# A nanobody against a cytochrome c domain

The target is a cytochrome c domain-containing protein from Alphaproteobacteria.

Target sequence: MLAIAGSAQAQDCAPQAFAPCQACHALTPDAGTRPGPQLAGVVGRPVAGDPGFDYSPALRTARDRGDVWTRDRLDTFLSDPEAMYPGLWMGSPPIRDANLRSALLCVLERGR

Starting nanobody, numbered sequentially along the chain: EVQLVESGGGLVQAGGSLRLSCVASGIITDRNVYAWYRQPPGNERDWVATIFKDIIVYADSVKGRFTVSRDNAKNTLYLQMNSLEPEDTATYYCWDFRRGIWGQGTLVTVSS

This is the structural model for those sequences.
Amino acid sequence: MLAIAGSAQAQDCAPQAFAPCQACHALTPDAGTRPGPQLAGVVGRPVAGDPGFDYSPALRTARDRGDVWTRDRLDTFLSDPEAMYPGLWMGSPPIRDANLRSALLCVLERGR
Amino acid sequence: EVQLVESGGGLVQAGGSLRLSCVASGIITDRNVYAWYRQPPGNERDWVATIFKDIIVYADSVKGRFTVSRDNAKNTLYLQMNSLEPEDTATYYCWDFRRGIWGQGTLVTVSS
């Protein structure tokens, strides 16, 4: 039984992993207008699912074919957004560290 | 290559004010997101404020005390910091979303 196991769990769901995303996204529905859509409950929701947000054409096409933000789709997206959706307007740099992506996905799934 | 250079940091007493500048070597546009972050000593980098087109958003901890502005003619972003508190002590960074780059940072120390 090691405290190190607790550290590994903190990396898997570390709220600080979301800090770079806060520039554009909120994890609450009432955070006001931001450059990107709020991400509360994004896991399990349709890609480009906020009718009030002006998504890039690549994401609107994904919506029209019925794509859903699964955990796996988000993981692939975070690893290389431009490769998954060429020409998207709000593509972040690729997150190639799998541990960082896991921590982000934990935050997105929990909402906090 | 495009670079961001922060300046204006220094030592200030609590209740004081500072104005930080971030000069970009490339063109600042309204189609990109720019942000201020800060890293307190021994802590992770925290989001402070975002500017995108006419959208300006602040972290709750600085709302009402800090003001972001942009001078596109000078390729400069500003952070006006008023009513400074010791908890505002940090290295302040500006961030260019599309390029994925940070400035070198400027240290702000607020003494009690």

All structures and binding effects here are computed, and only experiments could confirm them.

## CDR3 and the target's prolines

We begin with Phe97Thr/Arg99Ser/Gly100Trp. The complex with this variant is predicted to be far tighter than with the starting design, so it becomes the current lead. The starting nanobody cannot be placed reliably on the target. Now its Trp100 rests against the target's helical Pro20 and loop residues Pro93 and Ile95, while Thr97 only grazes the surface and Ser99 makes no lasting contact. A broad ring suits such a nonpolar patch, although this step cannot divide the credit among the edits.

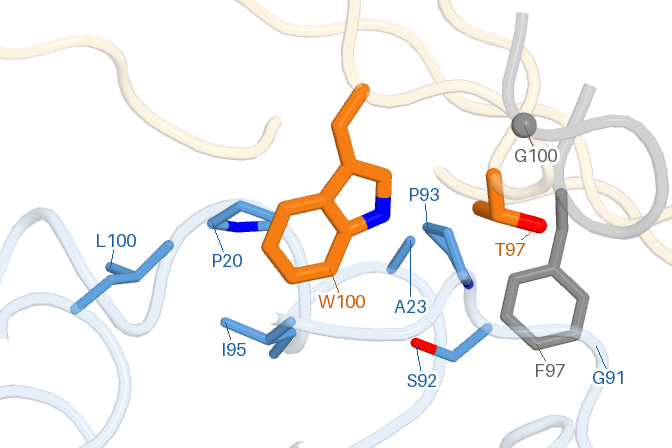
Phe97Thr and Gly100Trp near target Pro20, Pro93 and Ile95, with old side chains gray, new ones orange and target residues blue. Each close-up shows one of several predicted models, with close polar atoms joined by dashes; some don't hold up in repeat predictions, and the text doesn't count them.

## CDR2 and the surface around target Ala23 and Pro35

Next comes Thr50Leu/Phe52Tyr. For predicted binding, this pair is strongly detrimental. In the current lead, the nanobody's Thr50 hydrogen-bonds to the backbone of target Ala23 and fits against Ala23 and Pro35, and its Phe52 also leans on Pro35. The variant has no dependable placement. Leucine cannot make that hydrogen bond, which is one plausible cause.

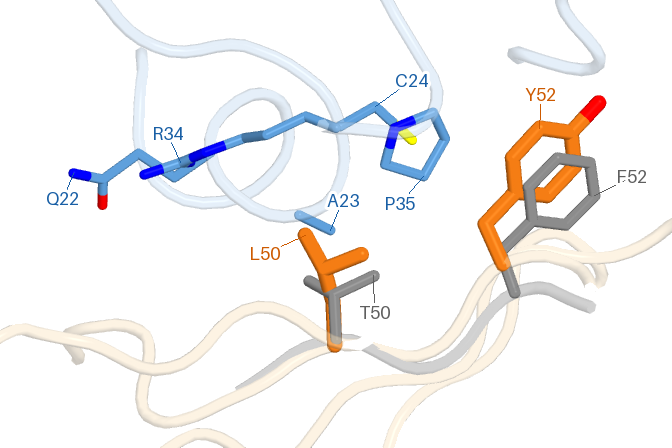
Thr50Leu/Phe52Tyr laid onto the earlier design's pose, near target Ala23 and Pro35.

Now take Thr50Ser/Ile55Val/Trp100Phe. According to the prediction, this variant binds worse than the current lead. Ser50 keeps the hydrogen bond but gives up threonine's packing, and Val55 no longer reaches target Thr33 and Arg34. Phe100 touches the same residues as tryptophan. Elsewhere, contact with target Ala23 passes from the nanobody's Trp47 to its Val33. Each edit trims a side chain, so the cost may lie in a less complete fit.

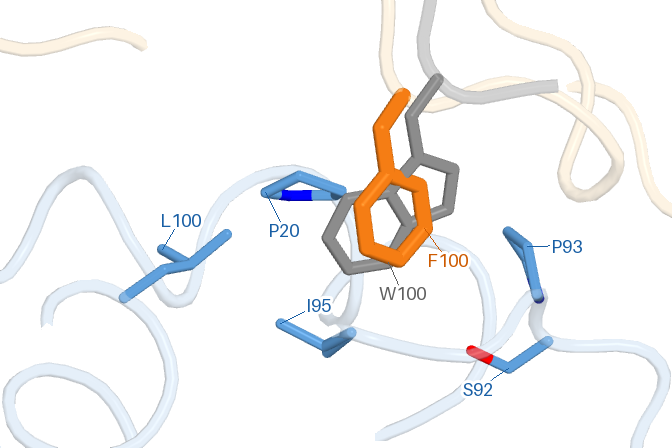
Trp100Phe near target Pro20, Pro93 and Ile95.

With Phe52Leu/Val57Ile, the modelled complex is much looser than with the current lead. Ile57 adds target Thr33 to valine's contact with Arg34, but Leu52 loses hold of Pro35. The nanobody's Trp47 also leaves target Ala23, and its Ile55 leaves Arg34. A local gain can evidently come with losses nearby.

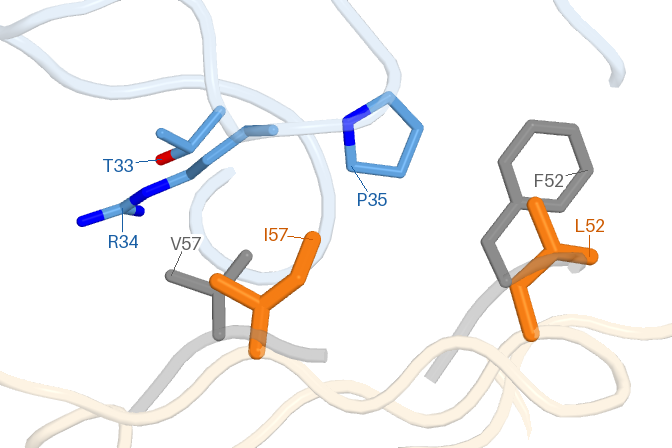
Phe52Leu/Val57Ile beside target Thr33, Arg34 and Pro35.

The following step is Val33Thr/Thr50Asp/Val57Ile. We expect it to be highly detrimental to binding, and no clear pose emerges. In the current lead, Val33 of CDR1 lies against target Cys24 and Pro35, and threonine makes that spot more polar. Aspartate at 50 would bring a negative charge close to the target's backbone, probably a poor substitute for a hydroxyl.

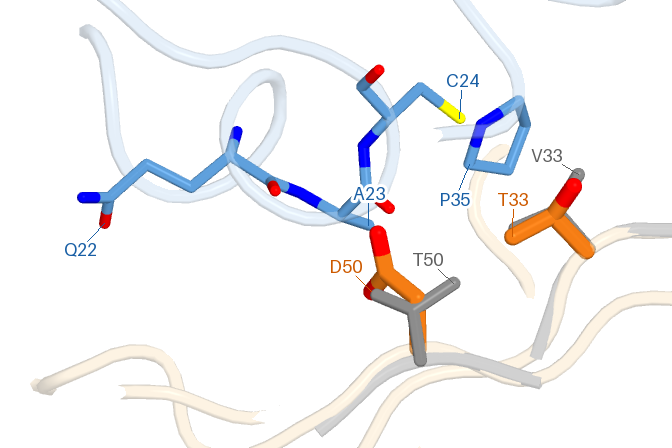
Val33Thr and Thr50Asp laid onto the earlier design's pose, near target Ala23, Cys24 and Pro35.

Consider Thr50Ile/Ile55Arg. The prediction has this variant binding far worse than the current lead, and its position on the target is uncertain. Isoleucine keeps threonine's branching but lacks the hydroxyl that bonds to target Ala23. Arginine at 55 would put a positive charge beside the target's own Arg34. Either could be responsible.

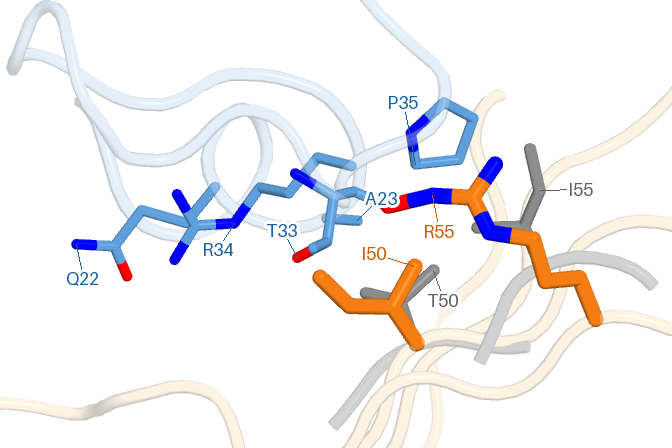
Thr50Ile/Ile55Arg near target Ala23, Thr33, Arg34 and Pro35.

## CDR3 and CDR2 along the target's loops

We turn to Arg98Pro. The computed complex is about as tight as with the current lead, and the edit is not kept. Arginine only brushes target Gly91 and Pro93, and proline makes no persistent contact. The nanobody's Trp95 picks up target Ala23 and its Trp100 picks up Ser92, with no net benefit. The arginine seems to contribute little.

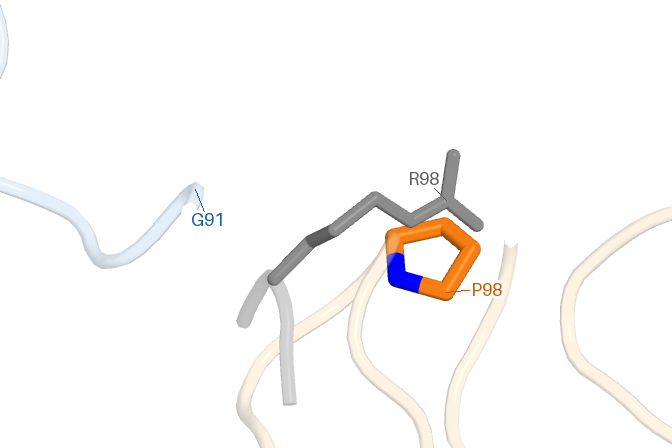
Arg98Pro beside target Gly91.

Back in CDR2, we have Phe52Ile/Ile55Thr/Val57Ile. Its predicted effect on binding is severely detrimental. These nanobody positions cover the target loop from Thr33 to Pro35, and with all of them changed the binder finds no convincing placement. Val57Ile has now appeared in three poor variants, but never alone, so it remains only a suspect.

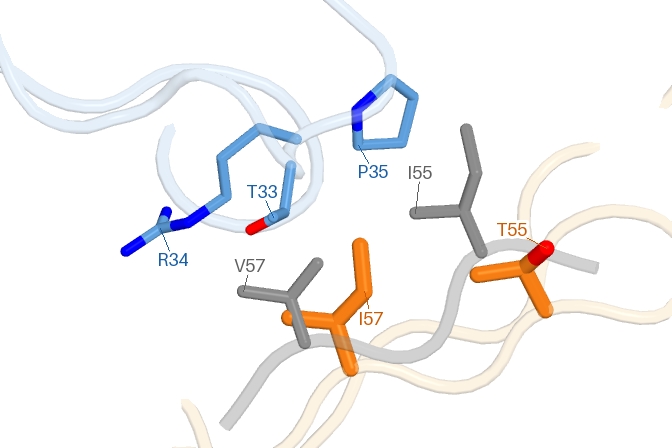
Ile55Thr and Val57Ile beside target Thr33, Arg34 and Pro35.

Then comes Thr50Met by itself. By prediction, it binds far worse than the current lead. Methionine is longer and has no hydroxyl to offer the backbone of target Ala23, and the pose becomes unreliable. Here one edit is enough to do the damage. Together with the earlier steps, it suggests that this site wants a compact side chain that both hydrogen-bonds and packs.

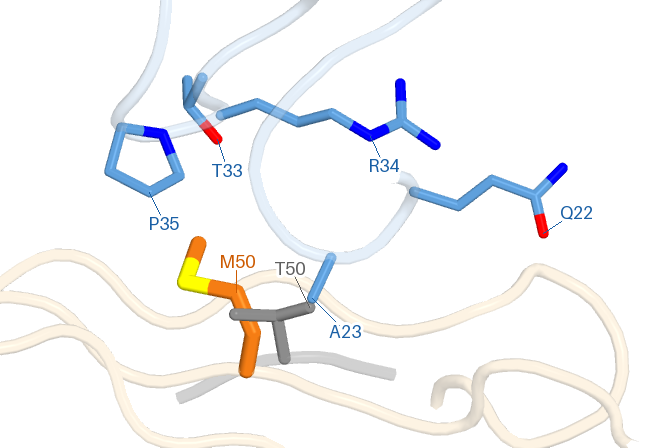
Thr50Met near target Ala23 and Pro35.

Our next step is Val57Ser/Trp95Phe. The modelled complex is tighter than with the current lead, and both edits are carried forward. Where Val57 lay against target Arg34, serine now hydrogen-bonds to the backbone of target Thr33. Phe95 keeps tryptophan's contact with target Pro20, though the nanobody's Tyr37 loses its hydrogen bond to that proline's backbone. Loops often leave backbone groups free for a small hydroxyl, so the serine is an appealing explanation, but neither edit is tested alone.

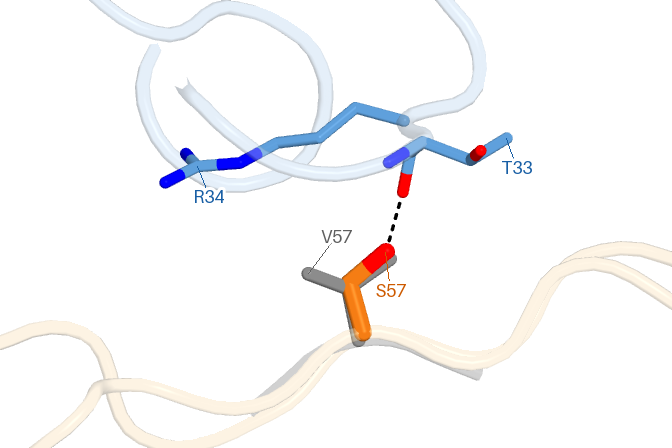
Val57Ser beside target Thr33 and Arg34.

## The target helix and its neighbouring loops

Now for Val33Trp/Thr50Val/Phe95Asn. This combination is computed to be very detrimental to binding, and it leaves the pose unresolved. Valine has nearly threonine's shape but cannot hydrogen-bond to target Ala23. Asparagine removes the ring from target Pro20, and tryptophan adds bulk near target Cys24 and Pro35. We cannot separate these effects.

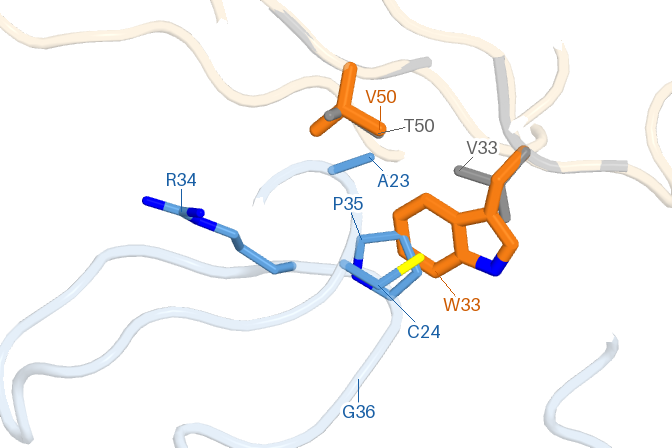
Val33Trp and Thr50Val laid onto the earlier design's pose, near target Ala23, Cys24 and Pro35.

Next is Ile55Tyr/Thr97Trp/Trp100Val. According to the prediction, it binds much worse than the current lead, with no trustworthy pose. Tyrosine replaces an isoleucine fitted against target Thr33, Arg34 and Pro35. The nanobody's Thr97 only skims target Ala23 and the loop from Gly91 to Pro93, but that need not mean there is room for tryptophan. Meanwhile, valine at 100 probably covers less of the proline patch.

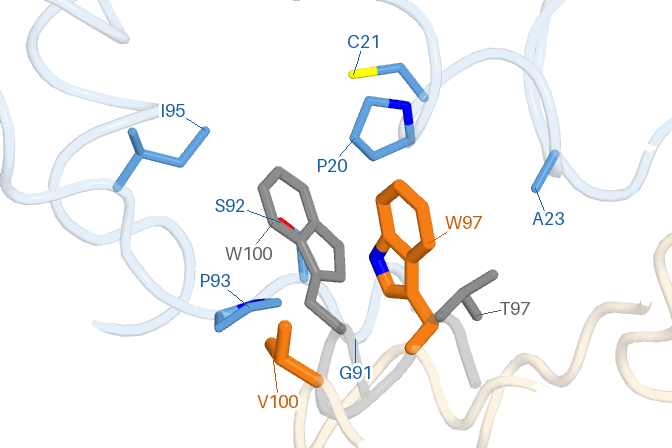
Thr97Trp and Trp100Val near target Pro20, Ala23, Pro93 and Ile95.

With Phe52Tyr/Thr97Tyr, the predicted complex is far looser than with the current lead. The ring facing target Pro35 gains a hydroxyl, the small residue near target Ala23 and Gly91 becomes large, and the binder no longer settles in one place. Every design with an aromatic at 97, including the start, lacks a reliable pose. That hints at crowding, although other differences always accompany it.

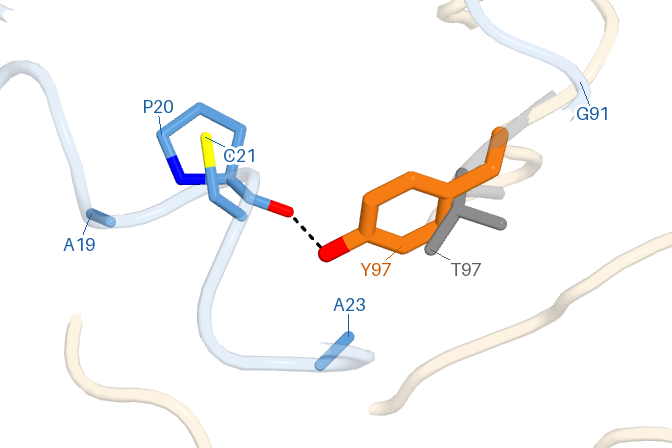
Thr97Tyr near target Pro20, Ala23 and Gly91.

Trp100Gly restores a starting residue. For binding, the reversal is predicted to be detrimental. Tryptophan spans target Pro20, Pro93 and Ile95, whereas glycine retains only a faint touch on Pro93. This isolates the tryptophan's value, which probably comes from burying that nonpolar surface.

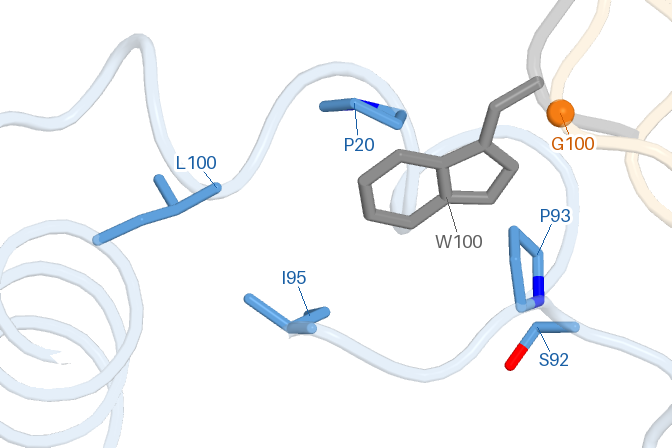
Trp100Gly near target Pro20, Pro93 and Ile95.

Phe95Gly removes a different ring. The prediction is that this variant binds worse than the current lead. Position 95 loses its contact with target Pro20, and the nanobody's Tyr37 switches its backbone hydrogen bond from target Ala23 to Pro20. Aromatic rings stack well on proline, and losing that contact is a likely cause.

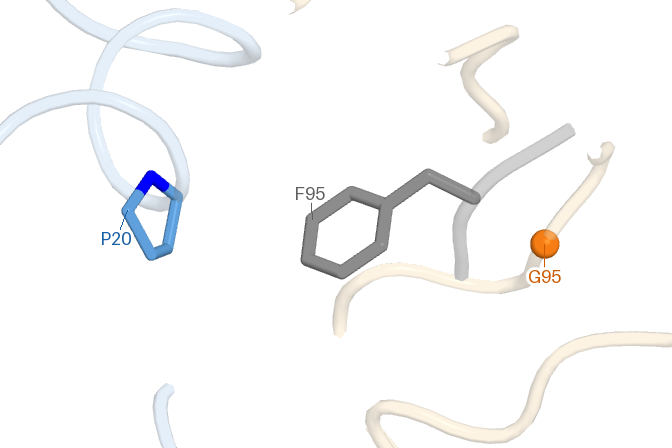
Phe95Gly beside target Pro20.

## CDR1 and CDR2 around target Pro35

We move to Phe52Lys. The modelled complex is about as tight as with the current lead, which stays in place. Lysine still lies against target Pro35, presumably through its hydrocarbon stem. The nanobody's Ala35 gains contact with target Ala23, and its Glu44 gains a hydrogen bond to target Gln16. So position 52 does not appear to need a ring.

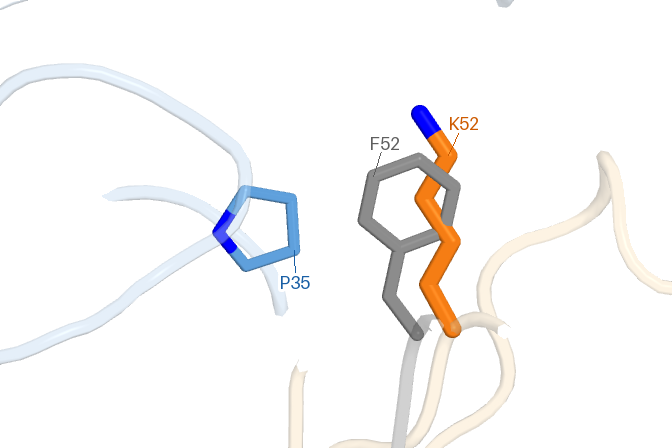
Phe52Lys beside target Pro35.

Take Val33Leu/Trp100Leu next. Its expected effect on binding is strongly detrimental. The nanobody's Leu33 keeps valine's contacts with target Cys24 and Pro35, but its Leu100 holds only Pro93, losing Pro20 and Ile95. Tyr37 regains its hydrogen bond to target Pro20 without rescuing the design. The lost coverage may matter, but even glycine at 100 costs less, so Leu33 may share the blame.

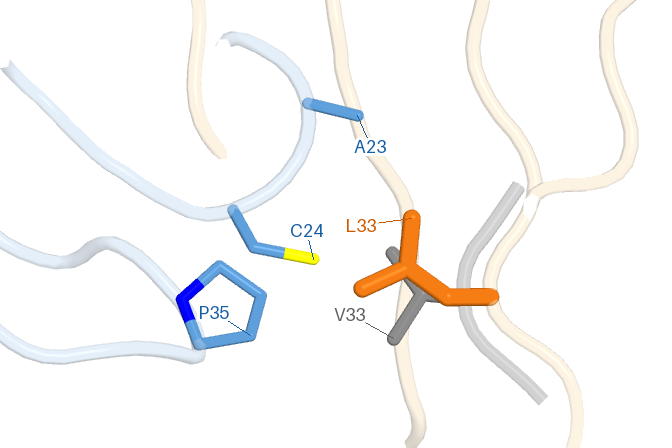
Val33Leu near target Ala23, Cys24 and Pro35.

Then we have Val33Tyr/Ile55Val. By prediction, it binds about as well as the current lead, and it is not adopted. The nanobody's Tyr33 makes no stable contact, its Val55 just grazes target Thr33, and its Thr50 slips off Pro35. In return, Tyr37 settles against target Ala23, while Ser57 adds a hydrogen bond to target Thr33 and packing on Arg34. These gains may offset the losses.

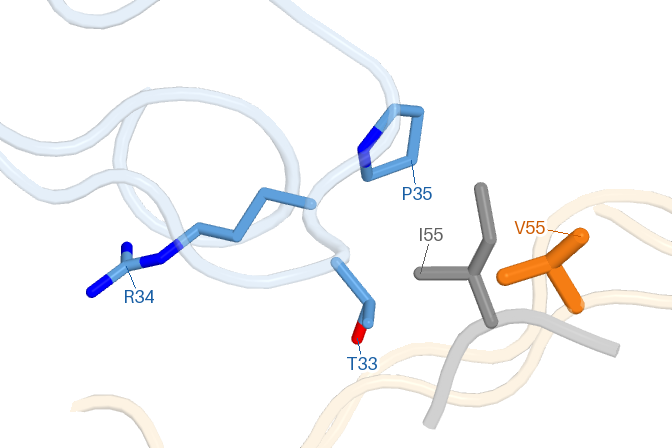
Ile55Val beside target Thr33, Arg34 and Pro35.

Now consider Phe52Thr. The predicted complex is tighter than with the current lead, and the edit is kept. Threonine maintains the contact with target Pro35 using a much smaller side chain. Yet the nanobody's Val33 loses target Cys24 and Pro35, and its Ile55 loses Arg34, so the contacts do not explain the improvement.

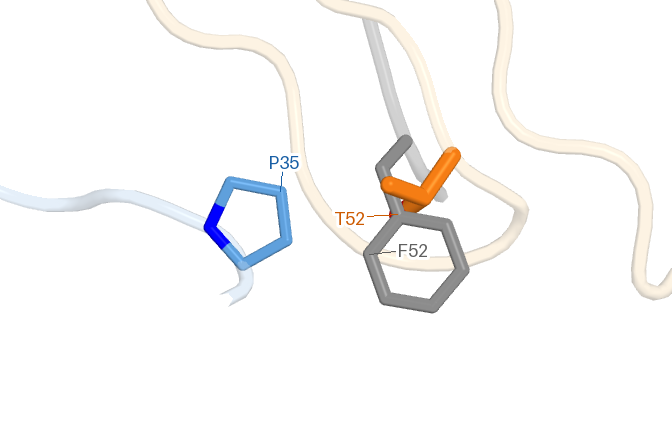
Phe52Thr beside target Pro35.

## The whole interface

The best design carries Phe52Thr/Val57Ser/Trp95Phe/Phe97Thr/Arg99Ser/Gly100Trp. It is predicted to bind far better than the start, with moderate confidence in the modelled interface.

Final sequence: EVQLVESGGGLVQAGGSLRLSCVASGIITDRNVYAWYRQPPGNERDWVATITKDIISYADSVKGRFTVSRDNAKNTLYLQMNSLEPEDTATYYCFDTRSWIWGQGTLVTVSS

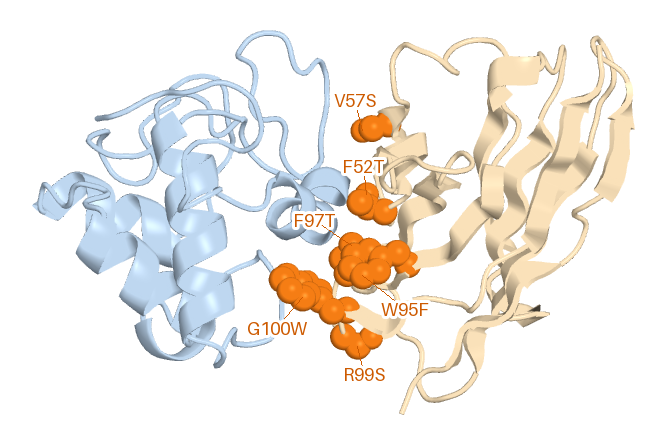
The whole final complex, with the target pale blue, the binder pale orange and side chains that differ from the start as orange spheres.

What does this target want? The predictions favor aromatic cover for its nonpolar patch: the binder's Trp100 across target Pro20, Pro93 and Ile95, and its Phe95 on Pro20. They also favor small hydroxyl-bearing residues along the neighbouring surface. The binder's Thr50 bonds to the backbone of target Ala23, Ser57 bonds to that of Thr33, and Thr52 rests on Pro35.

The framework contributes too, though no step edits these residues. The binder's Tyr37 bonds to the backbone of target Ala19 and Ala23, Trp47 lies against Gln22, Ala23 and Arg34, and Glu44 meets Gln16.

The binder's positions 33 and 98 tolerate at least some change. The predictions argue most clearly against replacing its Thr50 or stripping the rings from 95 and 100. More tentatively, since these appear only alongside other changes, they disfavor an aromatic at 97, tyrosine at 52 and isoleucine at 57.